An arginine on one helix of the target, a bacterial 4a-hydroxytetrahydrobiopterin dehydratase, hydrogen-bonds to the backbone of two consecutive light-chain residues in the starting antibody Fv. Around it lies a mostly helical surface of alanines and other nonpolar residues, interspersed with charges.

Target sequence: MAWDQTPERWVREFQFDDFRAAMAFLNRVADVAEELGHHPEIFNVYGRVRLTLTTHDAGNVVTEKDHRLAAAIDALLED

Starting design: VH: QVQLVQSGAEVKKPGASVKVSCKAFGYDLLLKYVHWVRQAPGQGLEWVGWILPVLGITNYAQKFQGRVTMTRDTSISTAYMELSRLRSDDTAVYYCARLGLLRPERNIWGQGTMVTVSS VL: DIQMTQSPSSVSASVGDRVTIACRASESISSYLNWYQQRPGKAPQLLIYAASKLQSGVPSRFSGSGSGTDFTLTINSLQPEDFATYYCQQGLNGPLTFGGGTKLEIK

Folding the sequences together gives this model.
Amino acid sequence: MAWDQTPERWVREFQFDDFRAAMAFLNRVADVAEELGHHPEIFNVYGRVRLTLTTHDAGNVVTEKDHRLAAAIDALLED
Amino acid sequence: QVQLVQSGAEVKKPGASVKVSCKAFGYDLLLKYVHWVRQAPGQGLEWVGWILPVLGITNYAQKFQGRVTMTRDTSISTAYMELSRLRSDDTAVYYCARLGLLRPERNIWGQGTMVTVSS
Amino acid sequence: DIQMTQSPSSVSASVGDRVTIACRASESISSYLNWYQQRPGKAPQLLIYAASKLQSGVPSRFSGSGSGTDFTLTINSLQPEDFATYYCQQGLNGPLTFGGGTKLEIK
Repeated sequence: MAWDQTPERWVREFQFDDFRAAMAFLNRVADVAEELGHHPEIFNVYGRVRLTLTTHDAGNVVTEKDHRLAAAIDALLED
Repeated sequence: QVQLVQSGAEVKKPGASVKVSCKAFGYDLLLKYVHWVRQAPGQGLEWVGWILPVLGITNYAQKFQGRVTMTRDTSISTAYMELSRLRSDDTAVYYCARLGLLRPERNIWGQGTMVTVSS
Repeated sequence: DIQMTQSPSSVSASVGDRVTIACRASESISSYLNWYQQRPGKAPQLLIYAASKLQSGVPSRFSGSGSGTDFTLTINSLQPEDFATYYCQQGLNGPLTFGGGTKLEIK
């Protein structure tokens, strides 16, 4: 699945086998987010995850920070 | 024909550094994590870390923190691992690999680079 | 970090035998478990991914099973080319971790 893109936010949903798999993925997302200094909004219930990317201190719009975070998350999933 | 081709064997003295290269063919190195894994003679596989070439961000195993540096040159589709302050117990074959989370059937290993550290 | 424990560390067997190798994760990894074969002097090669799915080109005498923490690789009717070292591996949670390996030797 690709990111659902608007100027205000990029949203992507993911489905994992169970809650532990979802949390493991989120921990990997946390690693890249910490390295980049930019973090997503995270929604999770059971194996379902939704990530939302926006830059709050730029007025809740998508910036280059969100593009870089999306690229790291996409690379994580493509592998 | 997707592959990872590594630089040749190295012989080093204790205290030196080594830099191993890993060139990607048949796919875009920029968009995939490159993992480094080593194997001492007669022993198992040990994860060293990863680099994401498009962003240059890295994650190193705690054991190697402060001695390893992973870099890349995107213009020639090549990743590098440099290990400094070498010790005899760093003697190992060093592999670069594309190791996927969700698509592990696409995993690719380089042929390995033997690094020998001896006085 | 998730520890991966393989048993046995080595096994001696004859051509035609059935061999079973176990791998245990220190916490659940669901079905996100890979098995590799490594022949001497060569890079590891993926045999099985997602606990039970055979990689393209892998003979059907190889099979994998399990989920959660306990996993098994089975080799039916061993062939001469199967004498190698086998590793389980998880990469879902934390740093990548490998089992200690199981060396399969000719009896």

All structures here are computed models, and the binding outcomes drawn from them are predictions, not measurements. Antibody residues are marked heavy or light and numbered sequentially along each chain. Each variant is built on and compared with the working design, the best one so far.

## Variant 1

Q: What follows from heavy Leu102Trp + light Ser28Glu?

A: Predicted affinity is about the same, so the start remains the working design. Heavy Leu102 rests against target Leu77, whereas tryptophan reaches target Phe16 and Phe25 and makes a backbone hydrogen bond with Asp79. Light Glu28 touches target Arg20, as serine does, without a salt bridge. Light-chain contacts with target Asp17, Ala21 and Ala24 disappear, perhaps offsetting any gain.

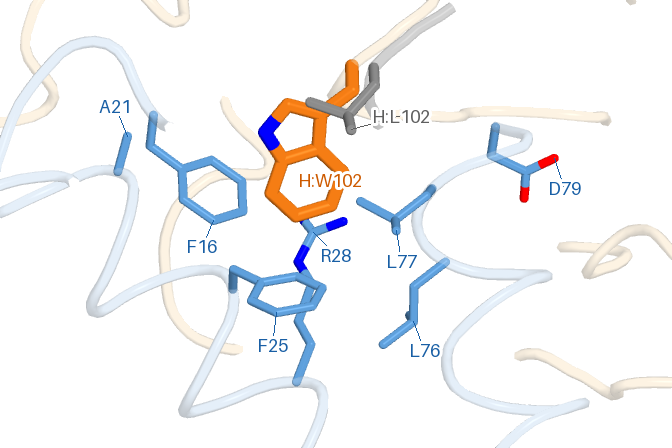
Heavy Leu102Trp near target Phe16, Phe25, Leu77 and Asp79, with the old side chain gray, the new one orange and target residues blue. In every panel, a dashed line is a polar contact in that particular model; a bond that most other predictions lack is treated as absent in the text.

## Variant 2

Q: How does light Gly94Tyr, in CDR-L3, fare?

A: It is computed to be neutral and is not kept. Glycine only grazes target Arg28, and tyrosine lies against it. Meanwhile light Tyr32 loses target Asp17 and light Asn93 loses target Ala24, which suggests an even trade.

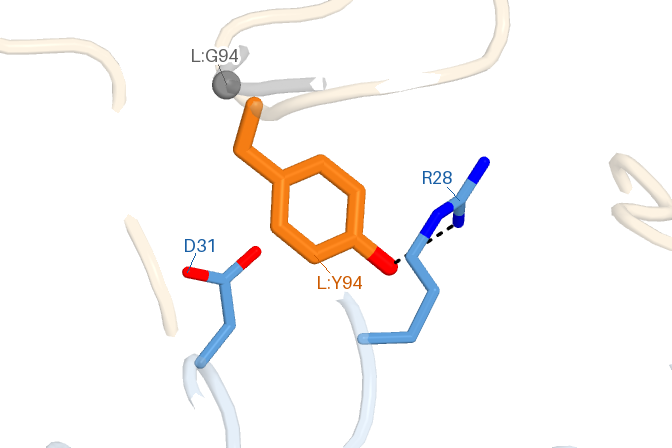
Light Gly94Tyr beside target Arg28 and Asp31, with the old binder overlaid on the new pose.

## Variant 3

Q: What happens when heavy Tyr33Lys exchanges a ring for a charge?

A: The replacement is expected to reduce affinity sharply and is dropped. Tyrosine covers target Ala75 and Leu76 and hydrogen-bonds to the backbone of Ala72. The lysine variant cannot be placed reliably, so its contacts are unknown, but a charge plausibly suits this nonpolar patch poorly.

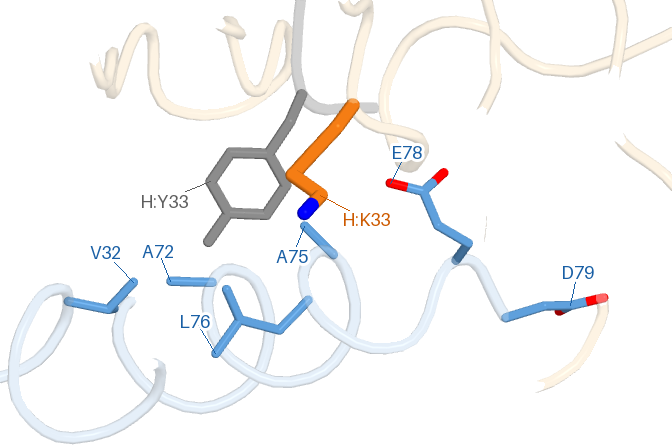
Heavy Tyr33Lys with target Ala72, Ala75 and Leu76.

## Variant 4

Q: What does the added bulk of light Ser28Trp do?

A: Expected affinity hardly moves, and serine stays. Both side chains touch target Arg20, while light Tyr32 and Leu92 lose their respective contacts with target Asp17 and Ala21. The larger ring finds no new partner.

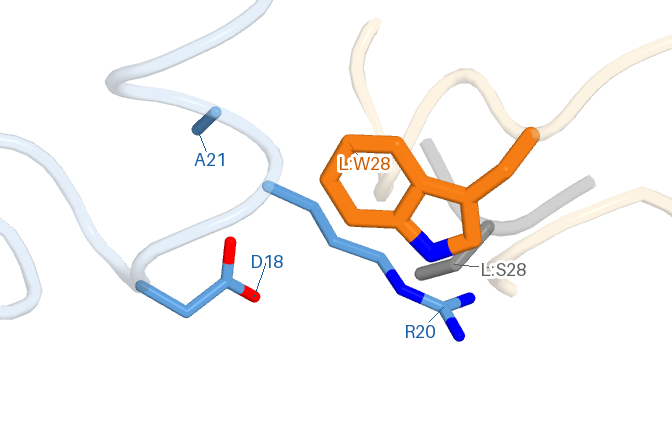
Light Ser28Trp near target Asp18, Arg20 and Ala21.

## Variant 5

Q: And the same ring in CDR-H2, as heavy Leu55Trp?

A: This is computed to be unfavorable, so leucine remains. Leucine sits against target Leu36 and Arg68; tryptophan meets target Val32, Glu35 and Leu36 in a shifted pose. Heavy Tyr33 leaves target Ala72, Ala75 and Leu76 for Arg28 and Asp31. The ring may be too large to fit without displacing the antibody.

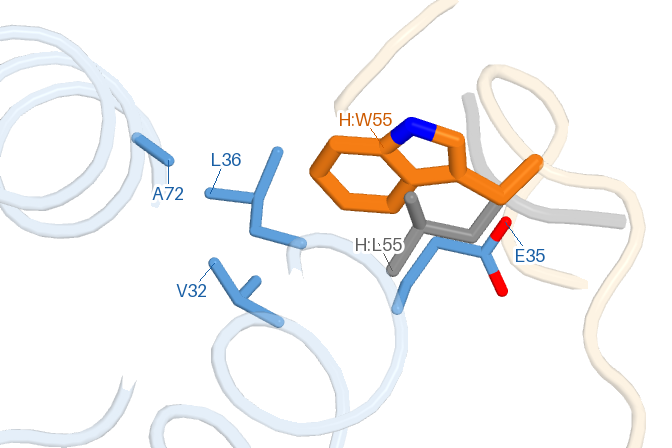
Heavy Leu55Trp near target Val32, Glu35 and Leu36, with the old binder overlaid on the new pose.

## Variant 6

Q: What comes of heavy Leu101Phe, in CDR-H3?

A: It is expected to enhance affinity, and this variant becomes the working design. Leucine only brushes target Phe25, Arg28 and Leu76. Phenylalanine settles against target Ala24, Phe25 and Arg28, and its backbone hydrogen-bonds to that of Asp79.

Nearby, heavy Arg103 and Arg106 gain salt bridges to target Glu78, and heavy Tyr33 reaches target Asp79, although some light-chain contacts lapse. The flat ring probably fills space that leucine leaves open, seating the loop against the target's acidic C-terminus.

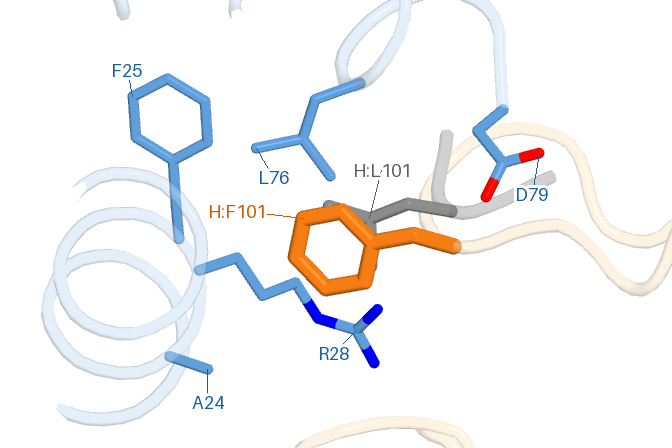
Heavy Leu101Phe among target Ala24, Phe25, Arg28 and Asp79.

## Variant 7

Q: What if that position turns polar, through heavy Phe101Gln?

A: The change is computed to be strongly unfavorable, and phenylalanine stays. Glutamine touches and hydrogen-bonds to target Arg28 but gives up Ala24, Phe25 and the backbone bond to Asp79. Heavy Leu102 also loses target Phe16. A new hydrogen bond apparently cannot repay the lost nonpolar packing.

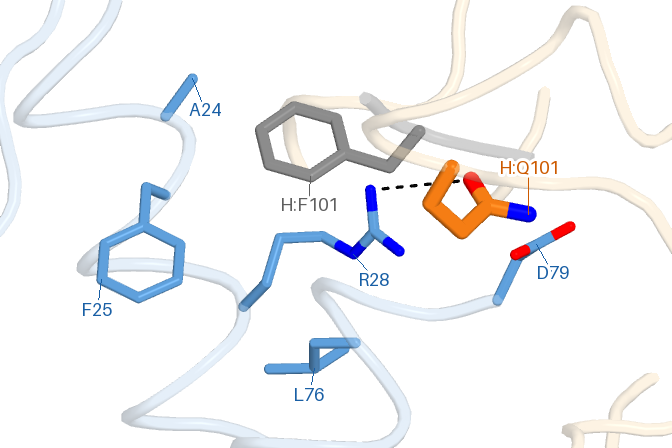
Heavy Phe101Gln among target Ala24, Phe25, Arg28 and Asp79.

## Variant 8

Q: What is the effect of removing a side chain with heavy Arg106Gly?

A: Predicted affinity falls steeply, so arginine is retained. Its salt bridge to target Glu78 goes, as do the backbone bonds from heavy Phe101 and Leu102 to target Asp79. The charge pair may hold the target's tail against the loop, and glycine's flexibility could add to the cost.

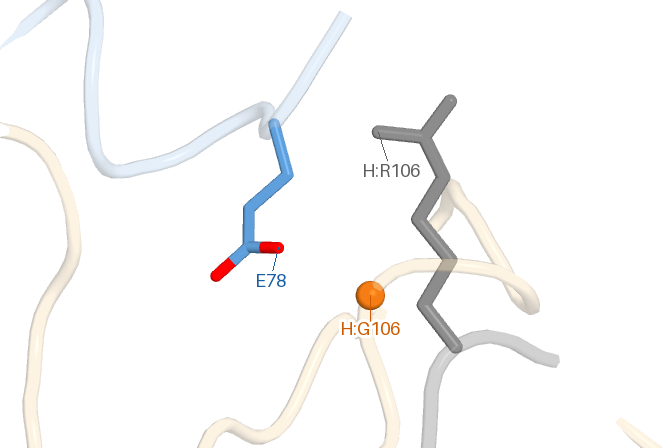
Heavy Arg106Gly beside target Glu78.

## Variant 9

Q: How does light Gly94Tyr fare in the present working design?

A: It is now expected to enhance affinity greatly and is carried forward. Glycine has no lasting contact, while tyrosine again lies against target Arg28. This time heavy Asn59 gains a hydrogen bond to target Asp31, and light Glu27 a salt bridge to target Arg20.

Only heavy Phe101 distinguishes this sequence from variant 2. Both rings touch target Arg28, whose flat charged group suits aromatic neighbors, so they may cooperate in holding it. A replacement's value can depend on what surrounds it.

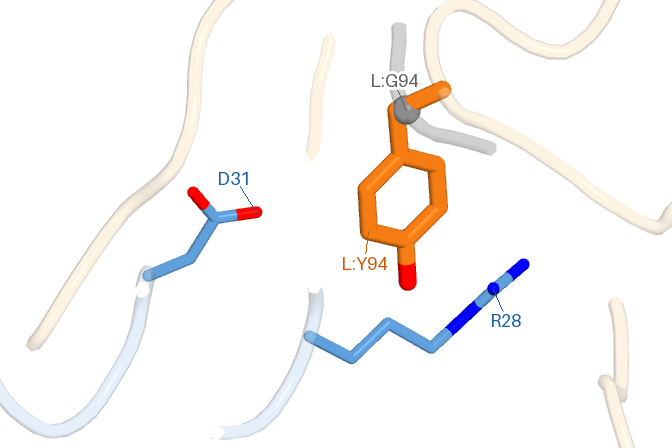
Light Gly94Tyr beside target Arg28 and Asp31.

## Variant 10

Q: Where do the smaller side chains of heavy Leu52Ser + heavy Arg106Asn lead?

A: The pair is computed to be highly unfavorable and is discarded. Heavy Leu52 covers target Ala72 and Ala75, and heavy Arg106 pairs with target Glu78; neither successor keeps a stable contact. Heavy Trp50 also loses target Val32. Variant 8 suggests that losing the arginine matters, but the serine's share cannot be separated.

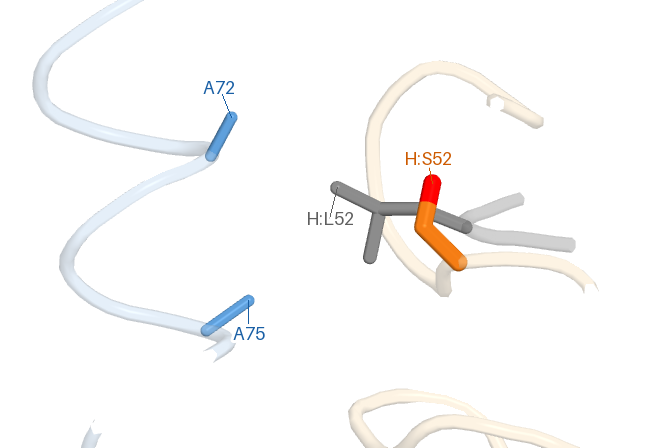
Heavy Leu52Ser beside target Ala72 and Ala75.

## Variant 11

Q: What about heavy Thr58Ala + heavy Arg103Lys?

A: No clear change in affinity is predicted, and neither is adopted. Heavy position 58 only skims target Glu35 either way. Like arginine, heavy Lys103 touches target Glu78 and keeps the backbone bond to Asp79; it adds a salt bridge to the former but stops packing against the latter. One long, positive side chain seems able to stand in for another.

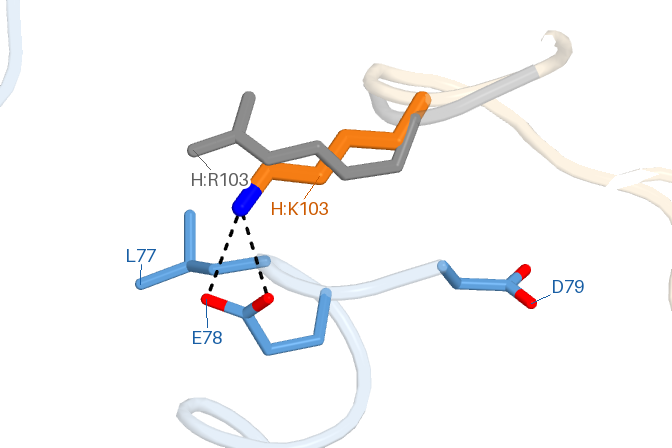
Heavy Arg103Lys near target Leu77, Glu78 and Asp79.

## Variant 12

Q: What does heavy Thr58Ala do alone?

A: It too is computed to be neutral, leaving the working design unchanged. Contact with target Glu35 stays marginal. As in variant 11, heavy Asn59 loses its hydrogen bond to target Asp31, so that bond probably contributes little.

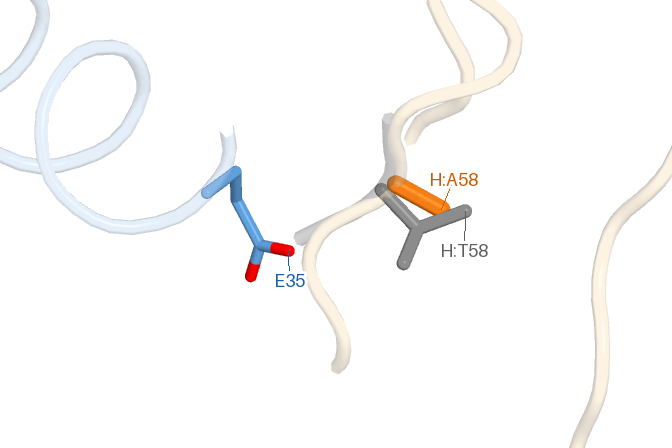
Heavy Thr58Ala beside target Glu35.

## Variant 13

Q: Light Gly91Glu puts an acid near target Arg28; with what result?

A: It is expected to reduce affinity, and glycine is kept. The backbone hydrogen bond to target Arg28 persists, but no salt bridge forms. Heavy Tyr33, Asn59 and Arg98 lose contacts with target Asp79, Asp31 and Glu78, respectively. The added bulk or charge may disturb the neighboring loops.

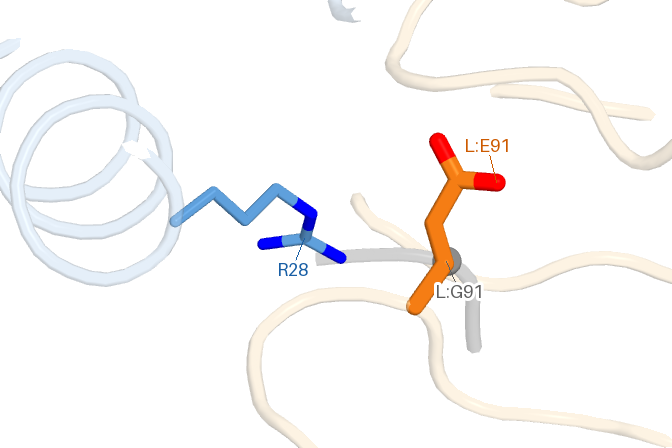
Light Gly91Glu beside target Arg28.

## Variant 14

Q: How does the interface respond to heavy Arg103Ile?

A: A large loss of affinity is predicted, so arginine stays. It lies along target Glu78 and Asp79 and bonds to the latter through its backbone, whereas isoleucine makes no lasting contact. Heavy Arg98 and Leu102 also let go of target Glu78 and Leu77. Since lysine is tolerated in variant 11, length and positive charge are the likely requirements.

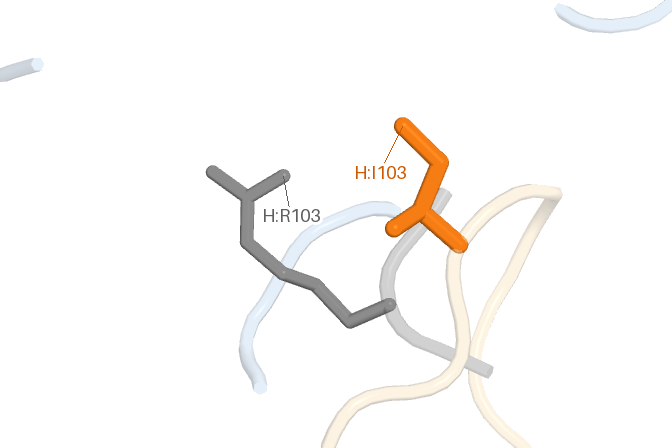
Heavy Arg103Ile, with the old binder overlaid on the new pose.

## Variant 15

Q: What does heavy Gly100Asn bring to the same loop?

A: Computed affinity is roughly level, and the replacement is not retained. A glancing contact with target Asp79 becomes equally faint contact with Leu77 and Glu78. Heavy Arg98 and Arg103 lose contacts with target Glu78, and heavy Tyr33 with target Asp79. The contacts do not explain why this costs so little.

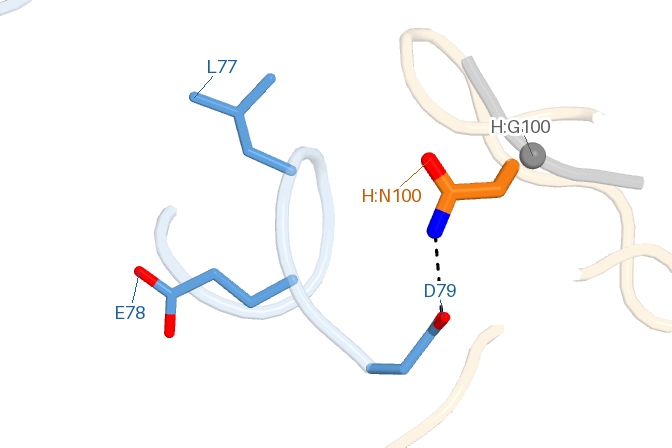
Heavy Gly100Asn near target Leu77, Glu78 and Asp79.

## Variant 16

Q: What results from heavy Leu31Lys + heavy Tyr33Ile, both in CDR-H1?

A: Together they are computed to be favorable, and both join the working design. Heavy position 31 scarcely reaches target Ala75 before or after. Heavy Ile33 keeps tyrosine's packing against target Ala75, Leu76 and Asp79 but lacks its hydrogen bond to Ala72. Heavy Phe101 gains target Ala21 and light Tyr94 hydrogen-bonds to target Arg28, while light Glu27 loses its salt bridge.

Neither replacement can be credited alone. Set beside variant 3, however, the result suggests that heavy position 33 needs nonpolar bulk more than a hydrogen bond.

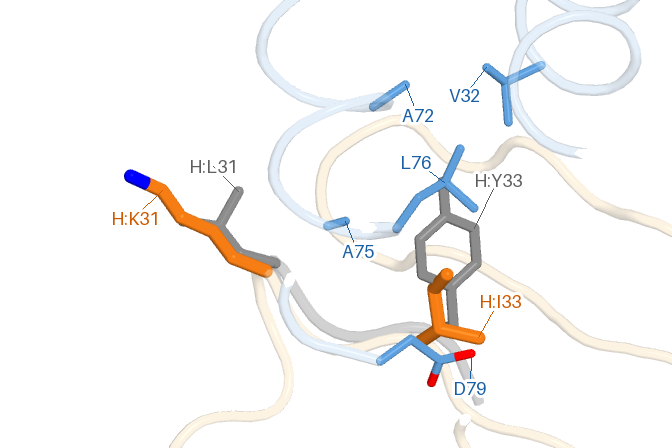
Heavy Leu31Lys + heavy Tyr33Ile near target Ala72, Ala75, Leu76 and Asp79.

## The resulting design

The best design is variant 16, carrying heavy Leu31Lys + heavy Tyr33Ile + heavy Leu101Phe + light Gly94Tyr. Its predicted affinity is far above that of the start, and its interface is modeled with confidence.

Final design: VH: QVQLVQSGAEVKKPGASVKVSCKAFGYDLLKKIVHWVRQAPGQGLEWVGWILPVLGITNYAQKFQGRVTMTRDTSISTAYMELSRLRSDDTAVYYCARLGFLRPERNIWGQGTMVTVSS VL: DIQMTQSPSSVSASVGDRVTIACRASESISSYLNWYQQRPGKAPQLLIYAASKLQSGVPSRFSGSGSGTDFTLTINSLQPEDFATYYCQQGLNYPLTFGGGTKLEIK

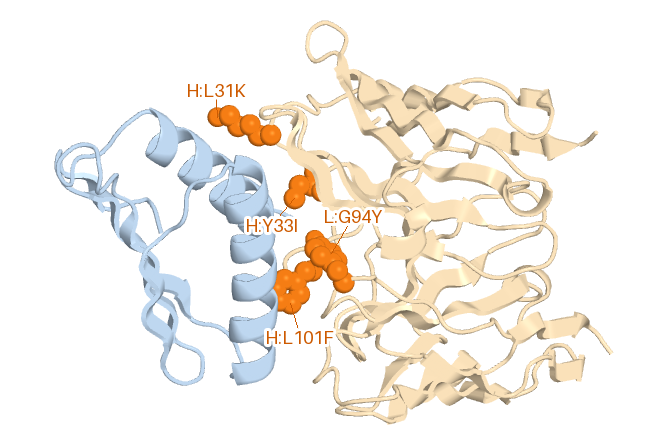
The whole final complex, with the target pale blue, the binder pale orange and side chains that differ from the start as orange spheres.

## What the target wants

Around target Arg28, the predictions favor aromatic rings from both chains: phenylalanine at heavy 101, which also covers target Ala24 and Phe25, and, in its company, tyrosine at light 94. For the target's acidic tail, Glu78 and Asp79, they favor arginine at heavy 106 and arginine or lysine at heavy 103, with the CDR-H3 backbone hydrogen-bonded to the terminal residue. Over target Ala72, Ala75 and Leu76, they favor nonpolar packing, supplied by heavy Ile33 and probably helped by heavy Leu52.

They argue against lysine at heavy 33, glutamine at heavy 101, tryptophan for leucine at heavy 55, glutamate for glycine at light 91, and loss of the positive side chain at heavy 103 or 106. Light 28 and heavy 58, 100 and 102 appear tolerant of the replacements tried, with no predicted gain.